Reading a minibinder's interface with a minor capsid protein

The starting design is a helical minibinder of 71 residues that rests two helices against a minor capsid protein from Bacillota. Nothing here is measured: all structures and effects on binding are computed.

Target: MIREYLNQTATLKTTINYNEYGEPVASEKVIPCRFEMKRKLVRDRTGNQVVSEATMYCIEPISPDDRVVYSDKEYAVISVLEVVDLDGNIIYYEVDL

Starting design: MTLYELMQEQLEKQKNDPKAQEYTRRLYEQLAREEVGSEEEARRIELSEDDHERLRMRMRHLVEDWVEKNQ

Predicted complex (target, then binder):
């Protein structure tokens, strides 16, 4: 079961609103994950090649606009891959940071 | 290691579970086309270290989820 594999934690920061001055208001949630430091070249959502510093695995849905805090470092989400089974059910997420 | 070799490792762990083996073979066929290009290439092309780890995770956890739901 993947849940046993997700034995680390990260903080998921999601922008939920903007205040009257146009500043983002973020919600923070601790999620179970597996966090792996690996440098690799990936493509972001605009098609540009960028260097990803890490891959995170989790069962919580991640938006490309979210940020992830792990070991006191904050990462922008570069890409989110939904891992689906043969019936199209999402089983977990692979997140390049 | 190749994606084909990854599948063979999984099938060996499943030697007493023919339904899990069948699901693993179907999953392999889909992954070979999507991640490598073809089943022939999946027998020959060595996966990068990152791709090997990601695909091992996918085969393991997708099959485990399927087995749990079909007991």

The binder's fourth helix makes most of the contacts. Its Asp50, Glu53, Arg54 and Arg58 form salt bridges with the target's strands, while Met57, His61 and Leu62 lie against largely hydrophobic side chains. From the second helix, Tyr23, Arg26 and Gln30 gather around Leu86 in a target loop. Each variant is compared with the working design, the best so far, and all changes are in the binder.

1. How does binding shift, if at all, with Gln30Gly + Glu64Val? Prediction: sharply downward, with no reliable pose. Gln30 rests on target Leu86, and Glu64 hydrogen-bonds to the backbone of target Met1. Glycine has no side chain to pack and valine's cannot hydrogen-bond, so either could be responsible.

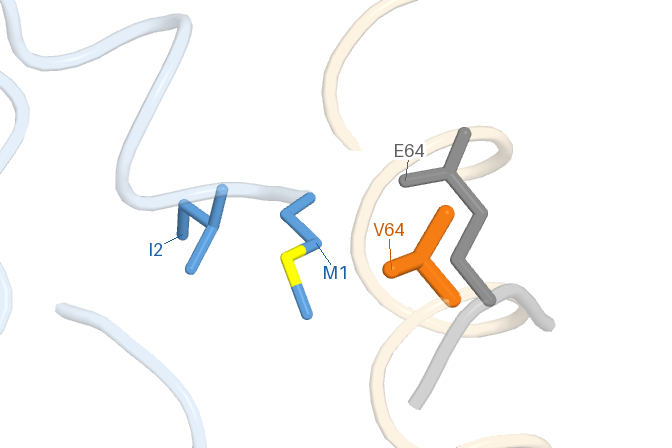
Glu64Val near target Met1 and Ile2, with the old side chain gray, the new one orange and target residues blue. Only one of the repeated predictions is pictured each time, with dashes for its possible hydrogen bonds; the discussion ignores those that don't recur across predictions.

2. Will Glu34Gln + Glu49Gln let the binder engage more strongly? Prediction: yes, more strongly. Neither position holds a steady target contact before or after, and binder Asp50 even loses its salt bridge to target Lys40. The contacts do not explain the gain, though shedding two negative charges may suit an acidic target. Both changes enter the working design.

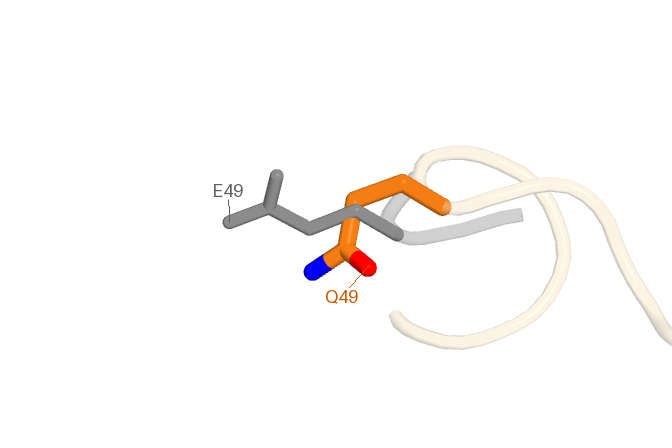
Glu49Gln, with no target residue close enough to draw.

3. In which direction does Leu62Pro push binding? Prediction: steeply downward, and the pose becomes uncertain. Leu62 nestles against target Val83, Val84, Asp85 and Ile91. Proline probably both gives up that packing and distorts the main binding helix.

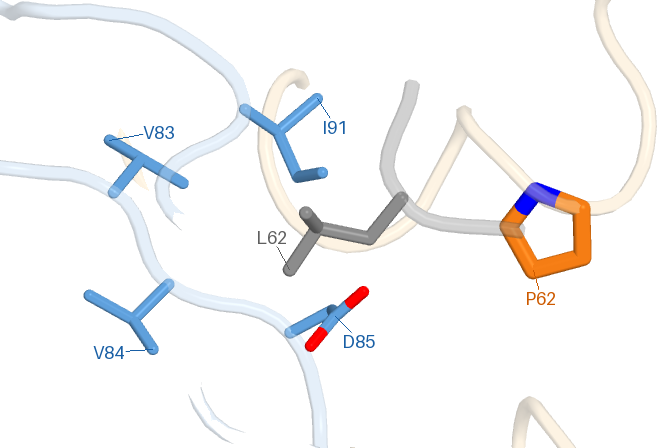
Leu62Pro overlaid on the earlier pose, beside target Val83, Val84, Asp85 and Ile91.

4. What does Tyr23Phe + Leu62Trp do to binding? Prediction: it weakens binding greatly, leaving no dependable pose. Phenylalanine lacks the hydroxyl with which Tyr23 can hydrogen-bond to the backbone of target Leu86, and tryptophan may be too bulky for leucine's place. The two effects cannot be separated.

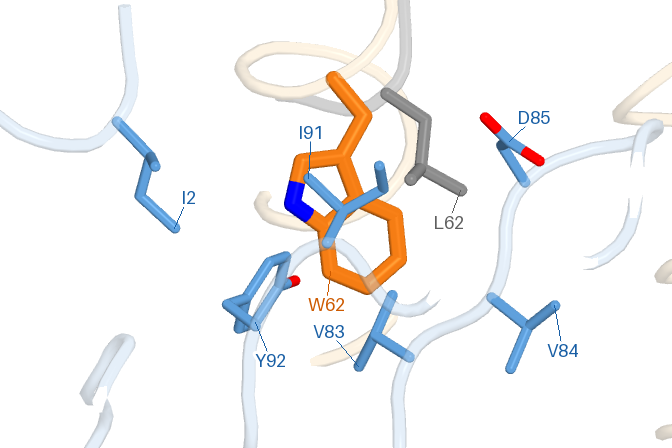
Leu62Trp overlaid on the earlier pose, among target Ile2, Val83, Val84, Asp85, Ile91 and Tyr92.

5. Does Met57Leu + Glu68Tyr make this a weaker binder? Prediction: not weaker, roughly equivalent. Leucine covers target Tyr5 and Tyr57 as methionine does, and tyrosine takes over glutamate's contact with target Met1. Both sites appear to have some latitude, but the working design stays as it is.

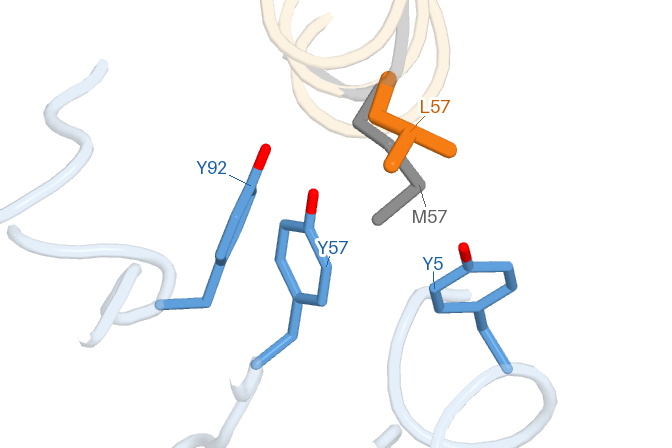
Met57Leu beside target Tyr5, Tyr57 and Tyr92.

6. Is binding better after Glu64Asp + Asp65Glu, or not? Prediction: no, it is worse. The shorter Asp64 loses the hydrogen bond to target Met1 and only grazes it. The longer Glu65 still touches target Ile91 and reaches the backbone of Ile2. Farther along, binder Asp50 trades packing on target Lys40 for a salt bridge, and Arg54 stops packing on target Glu94. The losses seem to outweigh the gains.

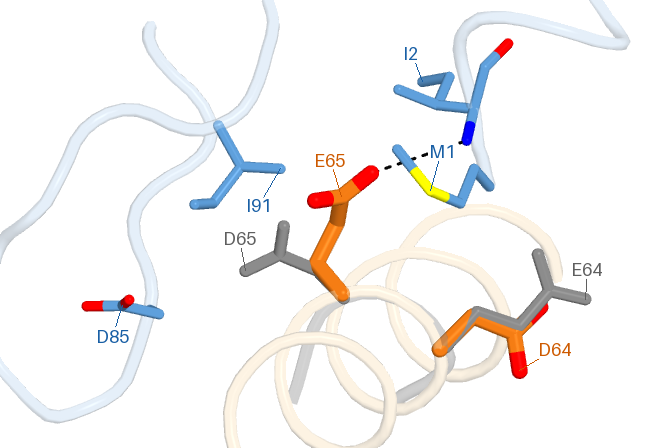
Glu64Asp + Asp65Glu near target Met1, Ile2, Asp85 and Ile91.

7. How does binding shift with Asp65Phe? Prediction: far downward, with no trustworthy pose. Asp65 touches target Ile91 and sits close to the like charge of target Asp85. A neutral ring would remove that repulsion, so the contacts leave this result unexplained.

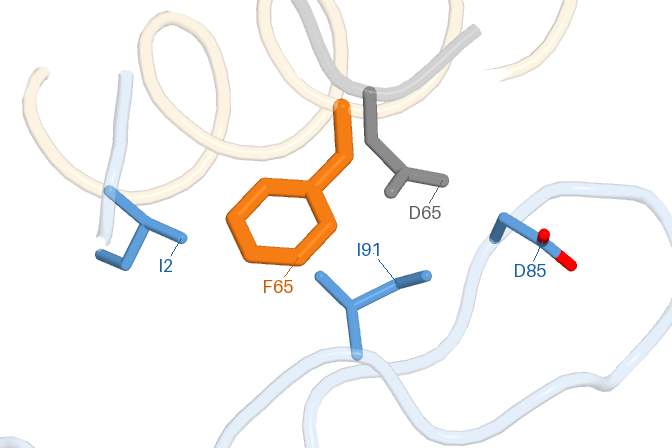
Asp65Phe near target Ile2, Asp85 and Ile91.

8. Will Leu27Ala + Asp50Ser let the binder engage more strongly? Prediction: no, much less strongly, and the binder finds no clear placement. Leu27 only brushes target Leu86, whereas Asp50 pairs with target Lys38 and rests on Lys40. Losing that charge is a plausible cause, but alanine could also loosen the binder's own fold.

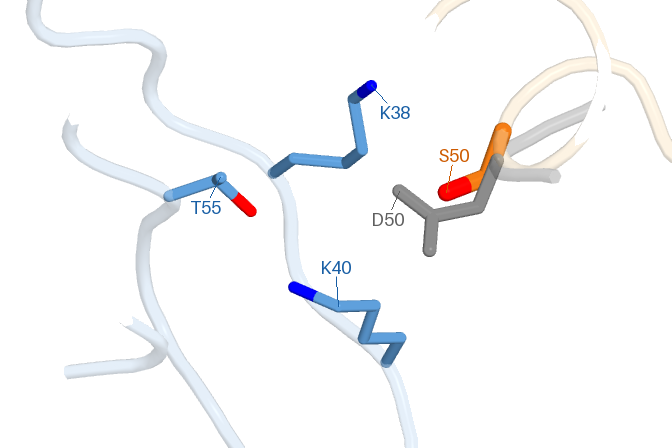
Asp50Ser overlaid on the earlier pose, near target Lys38, Lys40 and Thr55.

9. In which direction does Leu27Tyr + Gln30Leu push binding? Prediction: a long way down. Tyr27 now lies against target Asp85 and Leu86, and Leu30 keeps glutamine's contact with Leu86. These contacts do not account for the drop; perhaps the loop's polar backbone is poorly served by more hydrophobic cover.

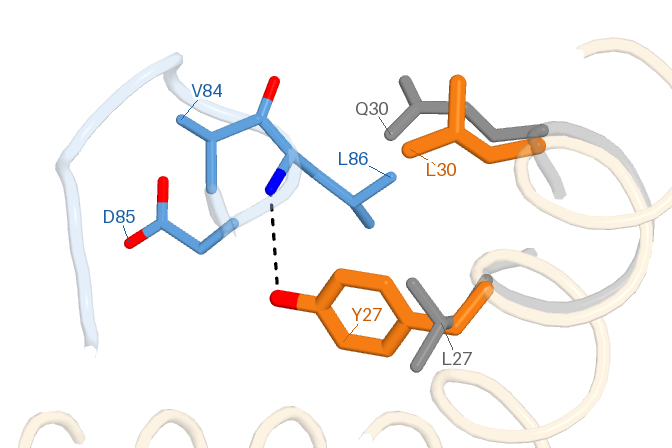
Leu27Tyr + Gln30Leu beside target Val84, Asp85 and Leu86.

10. What does Arg58Gly do to binding? Prediction: it weakens binding severely, and no convincing pose remains. Arg58 packs on target Val83, makes a backbone hydrogen bond with Tyr92 and forms a salt bridge with Glu94. Glycine offers neither the long chain nor the charge, and probably destabilizes the helix too.

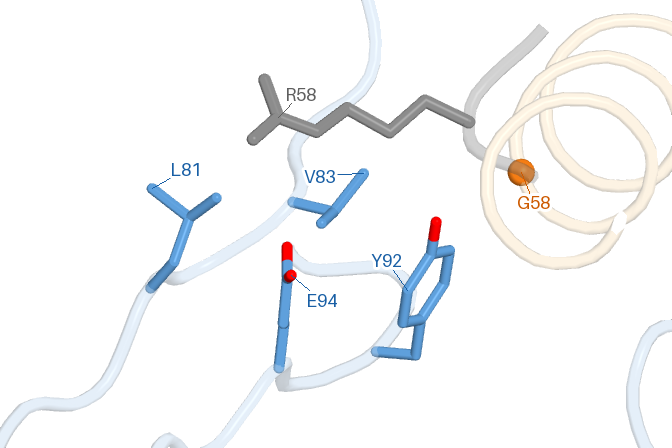
Arg58Gly near target Leu81, Val83, Tyr92 and Glu94.

11. Does Arg26Tyr make this a weaker binder? Prediction: yes, far weaker, with its placement in doubt. Arg26 leans on target Leu86. A rigid ring may fit there less well than a flexible chain, and the positive charge may matter near this acidic loop.

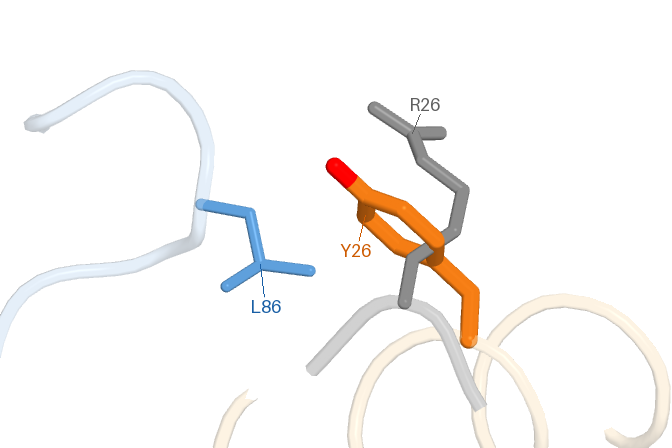
Arg26Tyr beside target Leu86.

12. Is binding better after Gln30Arg + His61Phe, or not? Prediction: better, yes. Arg30 keeps the contact with target Leu86, adds Val84, and hydrogen-bonds to the backbone of Val84 and Asp85. Phe61 retains histidine's contacts with target Ile2 and Tyr5 and adds Tyr92. Binder Glu68 also gains a salt bridge to target Arg3. A donor for the loop and a nonpolar ring for the hydrophobic patch both make sense, though neither can take sole credit. Both are carried forward.

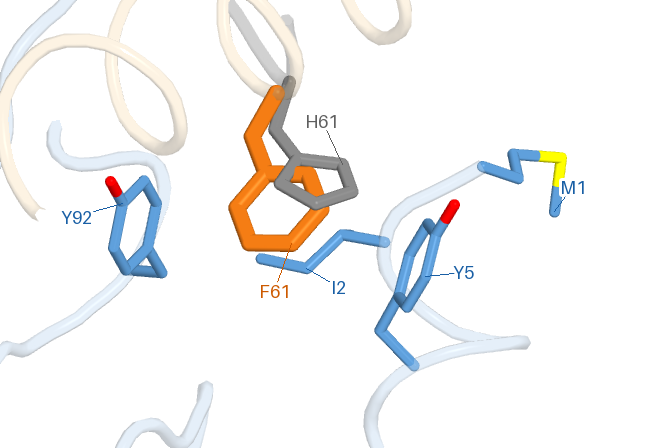
His61Phe among target Met1, Ile2, Tyr5 and Tyr92.

13. How does binding shift with His52Leu? Prediction: it hardly shifts. Neither residue has a steady target contact. Binder Glu68 loses its salt bridge to target Arg3, which suggests that this pairing contributes little. The change is not kept.

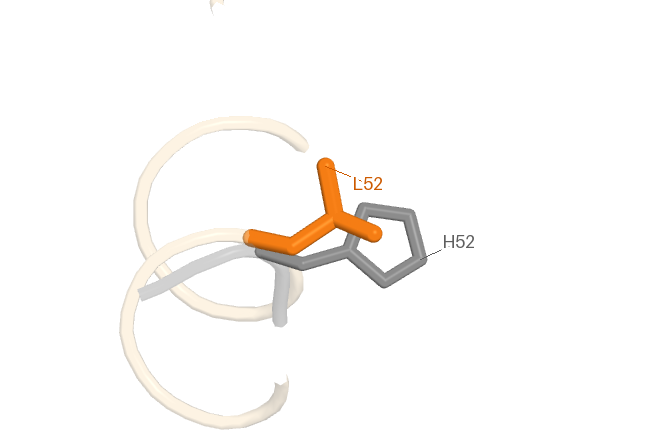
His52Leu, with no target residue close enough to draw.

14. Will Leu62Ile let the binder engage more strongly? Prediction: yes, more strongly. Isoleucine stays on target Val83 and Asp85 but lets go of Val84 and Ile91. Meanwhile binder Met57 regains contact with target Tyr92, and Glu68 parts from target Arg3. Branching nearer the backbone may let the helix seat better. Ile62 joins the working design.

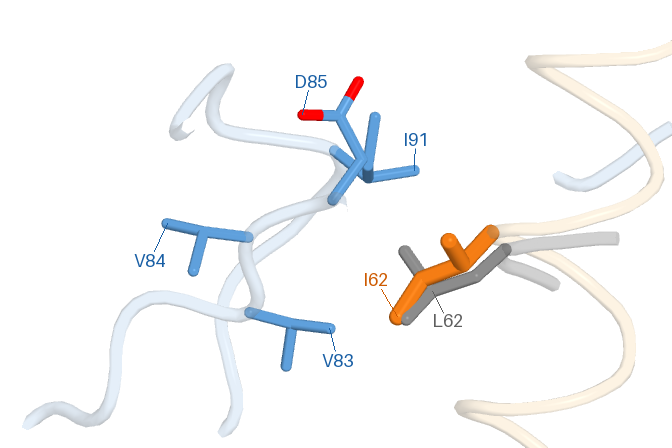
Leu62Ile beside target Val83, Val84, Asp85 and Ile91.

15. In which direction does Gln14Glu + Asp65Phe push binding? Prediction: nowhere much. Position 14 has no steady target contact either way. Phe65 keeps the contact with target Ile91, adds Asn89 and removes the like charge near Asp85. The ring so costly in variant 7 is tolerated here, perhaps because positions 30, 61 and 62 have since changed. Neither change is adopted.

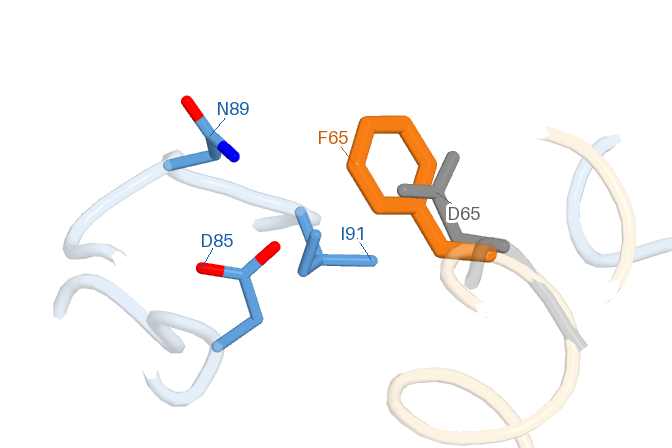
Asp65Phe near target Asp85, Asn89 and Ile91.

16. What does Gln49Glu + Asp65Phe do to binding? Prediction: nothing notable. Restoring Glu49 creates no steady contact, and Phe65 again replaces aspartate to lie on target Asn89 and Ile91. Tolerance alongside two different changes suggests that the ring's effect depends on the surrounding design. The working design stands.

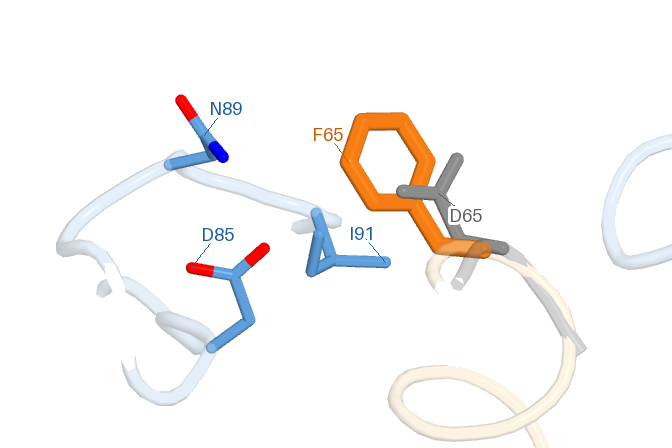
Asp65Phe beside target Asp85, Asn89 and Ile91.

17. Does Gln14Glu + Arg56Gln make this a weaker binder? Prediction: not weaker, about the same. Neither position steadily touches the target before or after. The binder becomes more negative without evident cost, so net charge alone is a doubtful explanation for variant 2. These changes are left out.

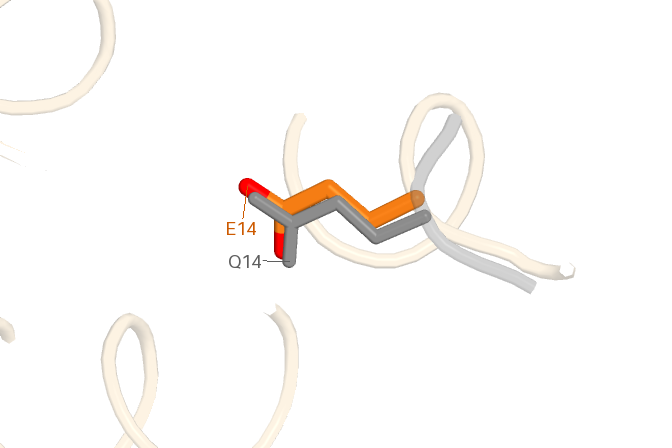
Gln14Glu, with no target residue close enough to draw.

The best design overall is variant 14, carrying Gln30Arg + Glu34Gln + Glu49Gln + His61Phe + Leu62Ile. It is predicted to bind far better than the start, and its interface is modelled with confidence.

Final design: MTLYELMQEQLEKQKNDPKAQEYTRRLYERLARQEVGSEEEARRIELSQDDHERLRMRMRFIVEDWVEKNQ

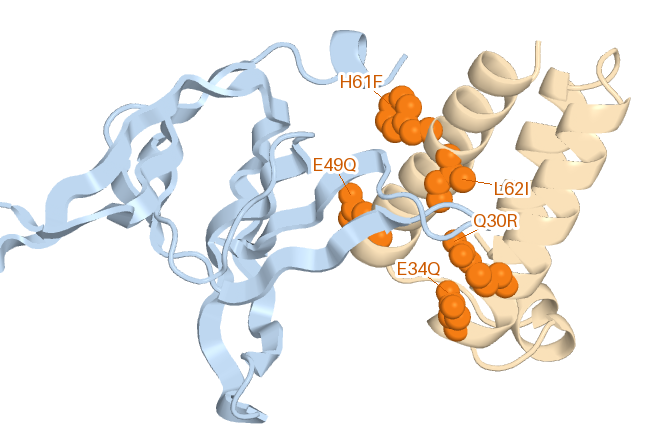
The final complex, target pale blue and binder pale orange, with side chains that differ from the start as orange spheres.

What does this target want? The predictions favor a helix that is charged at one end of its contact face and hydrophobic at the other. Acidic Asp50 and Glu53 meet the target's Lys38, with Asp50 also reaching Lys40. Arg54 pairs with target Glu94 and Asp96, and Arg58 with Glu94. Methionine or leucine at 57 and phenylalanine at 61 cover the patch around target Tyr5, while isoleucine at 62 suits target Val83. At the target's Leu86 loop, the predictions favor side chains that can both pack and donate hydrogen bonds: Tyr23, Arg26 and Arg30.

They argue against glycine or proline at the interface and against tyrosine at 26. Tryptophan at 62, serine at 50 and more hydrophobic residues at 27 and 30 also look risky, though each appears only in a pair. Phenylalanine at 65 is at best neutral, a reminder that a side chain's value can depend on the design around it.